# Designing a minibinder for an LLM class flavin-dependent oxidoreductase

Target, from Actinomycetes (possibly one domain of the protein): QVADGWLGTSFVPEGAAEGYFAPLDEGLAAAGRERAGFDVCQGAEVAFARDEEALAAMVAGRKKELAFSLGGMGSASTNFYNRAYSRQGWADVAAEVRGRWQAGDRDGAAGLVTDEMVLATTLIGTEDMIRRRLRVWRDAGVDTVRLYPAGDTLTERLDTLGRAIELVHAT

Starting binder: GYPYPSFRASSDDGTMRVIAELPDDDMSLYVRDKGKDDIEFMVFYGDDDEPVAELKFKSTDSKEIRLAFKKAFEKAEKELN

Structure prediction before any mutation:
């Protein structure tokens, strides 16, 4: 079981080192990663939508996953997803999603997640949409993008990853 | 969300770097982009601390990257058999 579903919406240029990254250092040593210098990392699912219908379906599916992250992951004091979204202006929505999820109303919780919450915090979209979002993250001070490429097979995920790496490097 | 775990200073040229992990059955492909067309692929089996295969690659062309990923997985499978 790997908790690789952490969303980069927790990225806040100010305070990220103090509020989010210190608890992770202890777990990251086992992954063989270096902690030299300060590195702002944004994790994101990446999926390329062919058209508006595919985009809408991808966004709808992601809302269910985000509701779980906001409402079910961790305790109230350790739910980094909920805290990250709250700090980016979605505090009321994040609290309400969590409340409904904890009360067992999971469909209601998913229904509160907006398209904007999904689109602003992932690399789901057309190439142009993803390029614009990467520019926003670069300008905000992101140094590293951790990609979670979509695809039903390894080949599809590798195709997605290769396309995404090309876009990140062009940014 | 929970901030992703790596902390590093921005690269000197200001470009963003990529990391990724693609699990597949009992193996995981880990990708580390060191910048300047220096991409490192590592394949891990289960929870092992050492990779079973490594491949270094110097291209950002998506087709060539895809082929390099496939080679890394094929190499790892051979070494496990």
């Amino acid at each position: 079981q790997v908790a690789d579903g952490w969303l980069g919406t927790s990225f806040v240029p100010e305070g990220a080192a103090e509020g989010y990254f210190a608890p992770l250092d202890e777990g990251l040593a086992a992954a063989g990663r270096e902690r030299a210098g300060f590195d702002v990392c944004q994790g994101a699912e990446v999926a390329f939508a062919r058209d508006e219908e595919a985009l809408a379906a991808m966004v709808a599916g992601r809302k269910k996953e985000l509701a779980f992250s906001l409402g079910g992951m961790g305790s109230a004091s350790t739910n980094f997803y909920n805290r990250a979204y709250s700090r980016q202006g979605w505090a009321d929505v994040a609290a309400e999603v969590r409340g409904r999820w904890q009360a067992g109303d999971r469909d209601g919780a998913a229904g509160l997640v907006t398209d904007e919450m999904v689109l602003a915090t992932t690399l789901i979209g057309t190439e142009d949409m993803i390029r614009r979002r990467l520019r926003v993250w670069r300008d905000a001070g992101v140094d590293t993008v951790r990609l979670y490429p979509a695809g039903d097979t390894l080949t599809e995920r590798l195709d997605t990853l290769g396309r995404a790496i090309e876009l990140v490097h062009a940014t | 969300g929970y901030p992703y775990p790596s902390f590093r200073a921005s690269s000197d040229d200001g470009t963003m770097r990529v990391i990724a992990e693609l699990p597949d059955d009992d193996m995981s492909l880990y990708v580390r982009d060191k910048g300047k067309d220096d991409i490192e692929f590592m394949v891990f089996y289960g929870d092992d601390d050492e990779p079973v295969a490594e491949l270094k690659f110097k291209s950002t062309d998506s087709k060539e990257i895809r082929l390099a990923f496939k080679k890394a997985f094929e190499k790892a499978e051979k070494e496990l058999n």

All structures, and all verdicts on whether binding rises, falls or holds, are computed rather than measured.

## The binder's first strand and helix

Say we engineer M16L and A20R into the binder. Its loop residue M16 lies against target L134, R138, V142, D143, V145 and T171, and its strand residue A20 against L147 and L161. Gain, loss or no real change?

Result: A large predicted loss, so the starting design remains the parent. The candidate cannot be placed reliably. A long, charged arginine probably suits the leucine patch poorly, though L16 may share the blame.

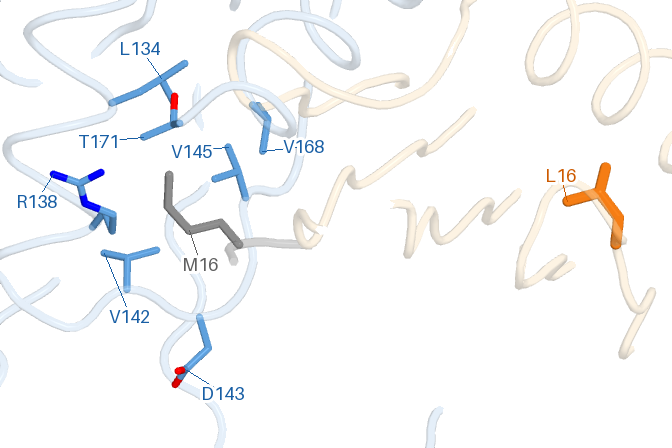
M16L overlaid on the parent's pose near target L134, R138 and V142, with the old side chain gray, the new one orange and target residues blue. Only one of the repeated predictions is pictured each time, with dashes for its possible hydrogen bonds; some don't hold up in repeat predictions, and the text doesn't count them.

Binder I19 rests on target T144 and R146 and forms backbone hydrogen bonds with V145 and L147, while helix residue S62 meets G162. Do I19L and S62Q push affinity up or down?

Result: Neither, by prediction, and the parent stays. L19 loses T144 but keeps R146 and the backbone bonds, which may matter more. Q62 still meets G162.

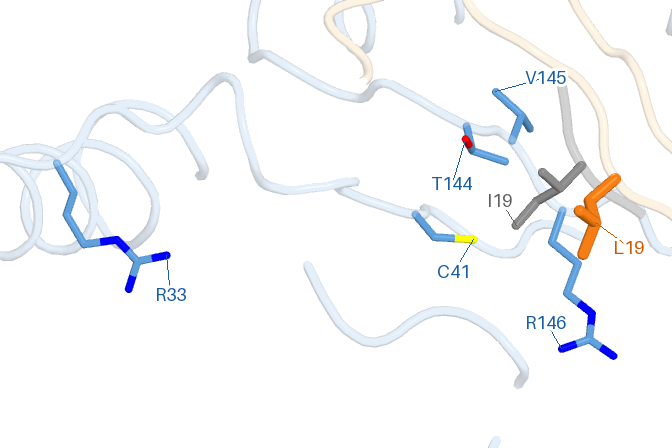
I19L beside target T144, V145 and R146.

Binder R8 only grazes the target around D39 and D143, and helix residue I65 sits on I165. Can you tell whether R8N and I65H affect binding?

Result: They don't appear to in the model, and neither is kept. N8 grazes target D39 and H65 only brushes I165, while binder F73 replaces R66 against target L158. Close packing at position 65 seems dispensable.

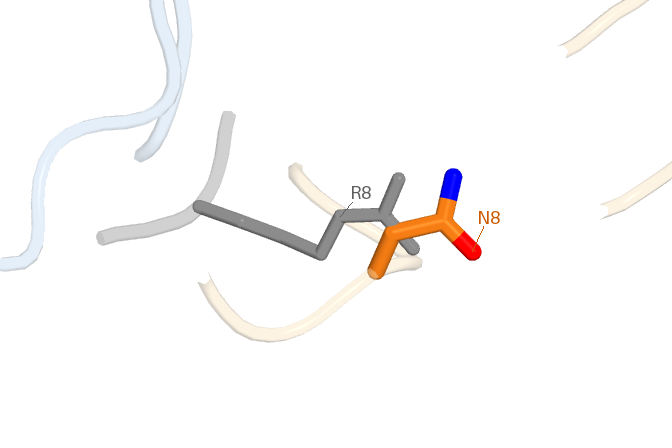
R8N, with the old binder overlaid on the new pose and no target residue near enough to draw.

Binder M16 occupies the target patch around L134, R138 and V145, and helix residue F69 covers L158 and L161. How do M16I and F69M affect recognition?

Result: Predicted recognition improves greatly, and this candidate becomes the parent. The binder repositions, with I16 against target R138, T144, V145 and V168, M69 on the same leucines, and binder I39 reaching target H169. Compact isoleucine and flexible methionine may fit these surfaces better, but their contributions cannot be separated.

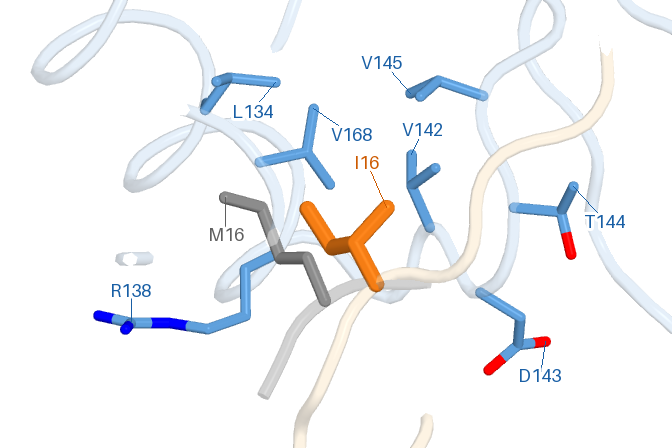
M16I among target R138, T144, V145 and V168.

## The loops and their neighbours

Binder loop residue F7 now has no stable partner, while S62 touches target G162 and hydrogen-bonds to E166. Any binding benefit from F7G and S62Y?

Result: None. The pair is a predicted liability and is dropped. G7 stays unengaged, and Y62 lies on target G162, R163 and E166 without the hydrogen bond. That loss, or a floppier loop, may outweigh relief of the repulsion between binder D61 and target E166.

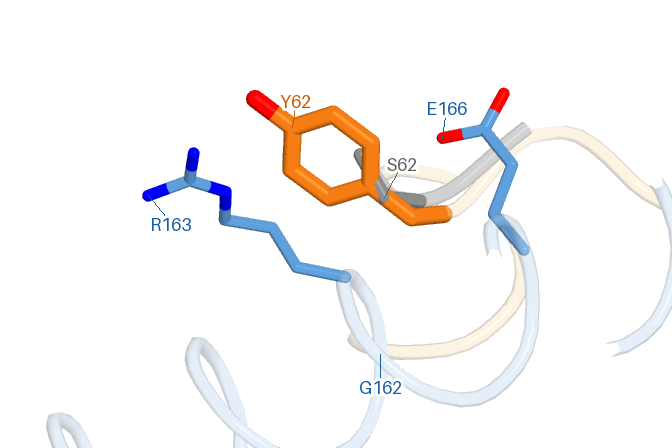
S62Y beside target G162, R163 and E166.

Suppose we make I16L and D37S. Binder I16 contacts target R138, T144, V145 and V168, and loop residue D37 skims H169. Gain, loss or no real change?

Result: A predicted loss, so the parent stays. S37 still skims H169, but L16 trades target T144 and V145 for L134, V142, D143 and T171 as the binder moves. Side-chain shape at position 16 is the likelier cause.

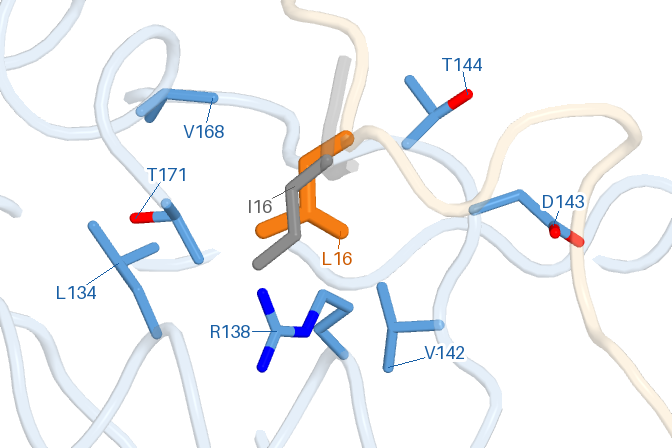
I16L among target L134, R138, T144 and V168.

Binder strand residue E21 forms a salt bridge with target R146, and helix residue F73 rests on L154. In your opinion, do E21Q and F73I move affinity up or down?

Result: Sharply down, in the prediction, and both are discarded. I73 still reaches target L154, but neutral Q21 only brushes R146 and L147. The missing charge pair is the leading suspect, although the smaller residue at 73 could contribute.

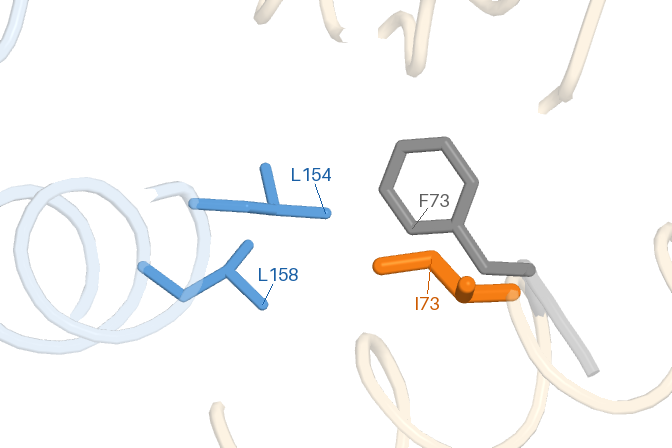
F73I beside target L154 and L158.

Binder R8 hardly reaches target R35, while I19 lies on T144 and R146 and pairs with the target's strand. Do R8F and I19Q affect binding?

Result: Predicted binding holds, and the parent is retained. F8 finds target D4, binder S10 meets D143, and Q19 preserves the isoleucine's contacts. Backbone pairing may explain why a polar side chain serves here.

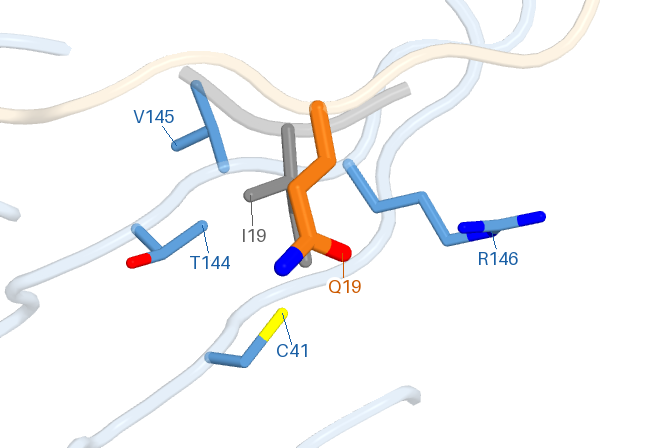
I19Q beside target T144, V145 and R146.

## The helix face and the interface rim

Binder loop residue S6 has no lasting target contact, while helix residue R66 lies along L158 and forms a salt bridge with D159. What do S6P and R66K do to recognition?

Result: Predicted recognition improves, making this the new parent. P6 stays free and K66 keeps the arginine's partners. In the adjusted pose, binder R17 gains a salt bridge to target D39, and S62 a backbone hydrogen bond to E166. Proline may stiffen the loop, or lysine may let the helix settle differently.

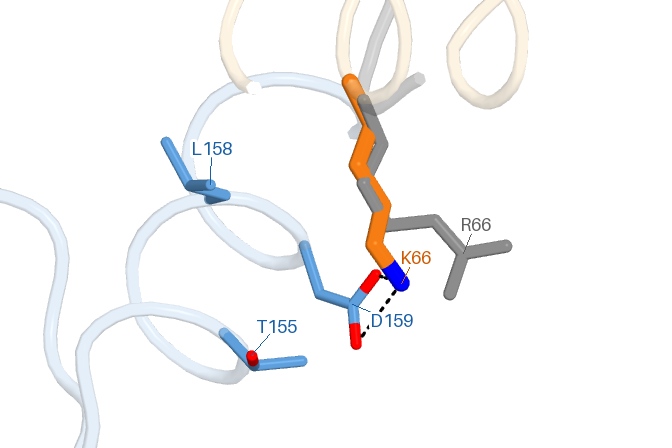
R66K beside target T155, L158 and D159.

Binder D37 skims target H169, and K66 contacts L158 and pairs with D159. Is there any benefit from D37E and K66N?

Result: No, binding is predicted to weaken, and the parent stands. E37 remains marginal. N66 touches target L158 and hydrogen-bonds to its backbone, but the D159 salt bridge disappears, as does the one from binder R17 to target D39. Losing the charge at 66 is the likelier explanation.

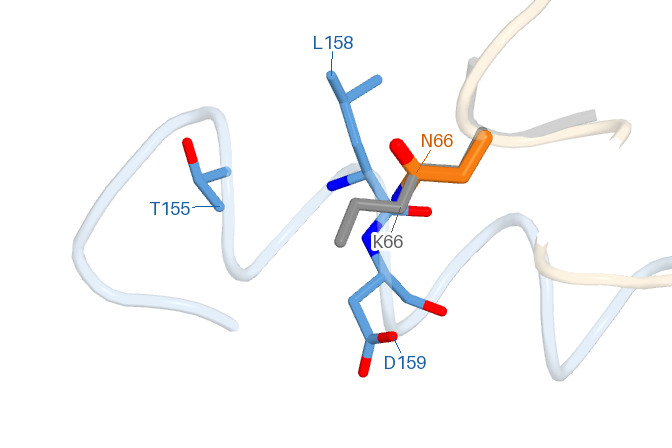
K66N beside target T155, L158 and D159.

Say we introduce Y4F and E40A. Binder loop residue Y4 grazes target A140, and third-strand residue E40 has no regular partner. Gain, loss or no real change?

Result: No real change is predicted, and neither is adopted. Neither new residue holds a target contact, so there is probably little to gain or lose.

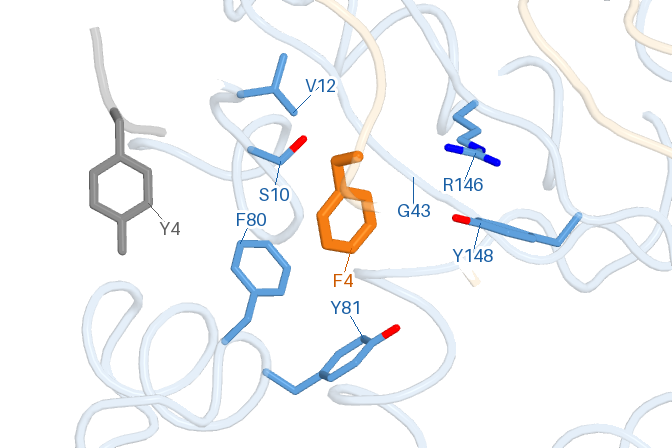
Y4F, with the old binder overlaid on the new pose, near target F80, Y81 and Y148.

Binder I19 now touches target Y20, F21, T144 and R146 alongside its backbone pairing, and D37 skims H169. Do I19Q and D37N send affinity up or down?

Result: Neither way, the model suggests, so the parent stays. Q19 gives up target Y20 and F21 but keeps the pairing and hydrogen-bonds to R146, while N37 bonds to H169. These gains may offset the losses, which include binder R17's salt bridge and T60's contact with target H169.

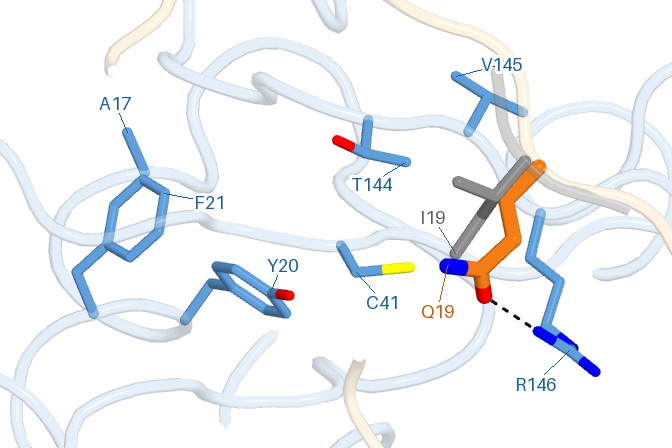
I19Q among target Y20, F21, T144 and R146.

## Along the strands and adjoining loops

Binder I16 nestles against target R138, T144, V145 and V168, and strand residue L22 against P149, R157 and L161. Would you say I16M and L22E affect binding?

Result: They seem to: predicted binding weakens greatly, and both are dropped. M16 spreads toward target L134 and W137, leaving T144 and V168. E22 touches L154 and forms a salt bridge with R157 but abandons P149 and L161, and binder S62 loses its backbone bond to target E166. The new charge pair apparently cannot repay the altered hydrophobic packing.

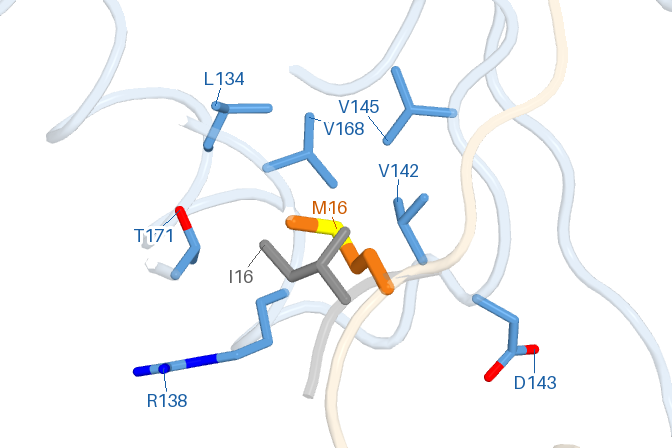
I16M among target L134, R138, V145 and V168.

Binder V18 fits against target L147, I165 and V168, and second-strand residue L29 just brushes L158. How does recognition respond to V18I and L29I?

Result: It suffers badly in the prediction, and the parent is kept. I18 has the same partners, while I29 has no steady one, so contacts alone don't explain the drop. An extra methyl group may crowd the site at 18, or I29 may disturb the binder's fold.

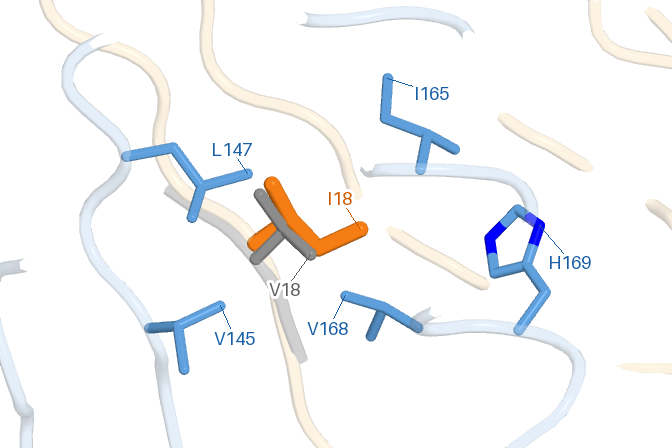
V18I among target L147, I165 and V168.

Binder loop residue S11 makes a backbone hydrogen bond with target D143, and D37 skims H169. Any benefit from S11D and D37E?

Result: No predicted benefit or harm, and the parent stays. Both new residues lose touch with the target, while binder F7 gains a backbone hydrogen bond with target D39, perhaps in compensation.

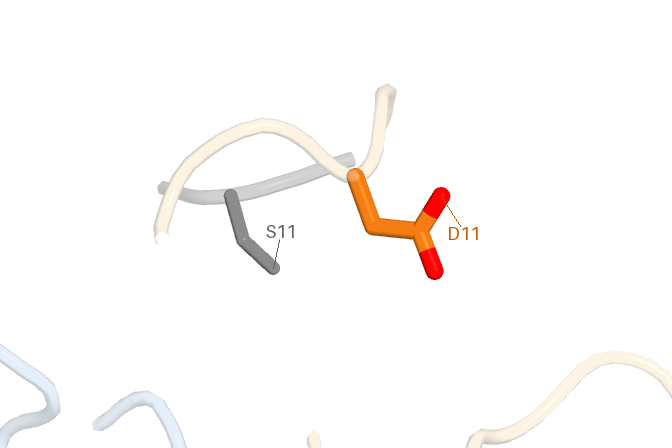
S11D, with the old binder overlaid on the new pose and no target residue near enough to draw.

## What this target wants from a binder

The best design carries S6P, M16I, R66K and F69M, and is predicted to bind far better than the start: GYPYPPFRASSDDGTIRVIAELPDDDMSLYVRDKGKDDIEFMVFYGDDDEPVAELKFKSTDSKEIKLAMKKAFEKAEKELN

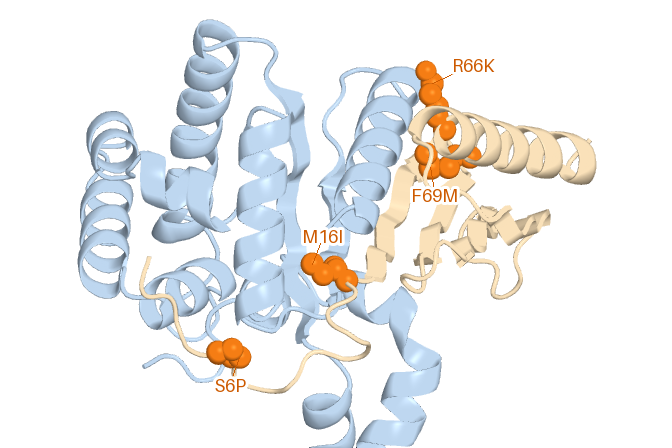
The final complex, with the target pale blue, the binder pale orange and the substituted side chains as orange spheres.

The predictions favor a binder strand whose residues 17 and 19 pair through their backbones with target D143, V145 and L147. Around that pairing, they favor isoleucine at binder position 16, valine at 18 against target L147, I165 and V168, a small residue at 20 near L161, glutamate at 21 for R146, and leucine at 22 against P149 and L161.

On the binder's helix, they favor serine at 62 near target E166, a positive charge at 66 for D159, methionine at 69 over L158 and L161, and phenylalanine at 73 on L154. Proline at 6 accompanies an improvement without contacting the target. Binder positions 8, 19 and 65 appear tolerant, as does 37 for glutamate or asparagine.

The predictions discourage placing charge in the hydrophobic contacts at binder positions 20 and 22, neutralizing 21 or 66, enlarging 18, and using leucine or methionine at 16. Because every candidate pairs two substitutions, these preferences for individual residues remain inferences.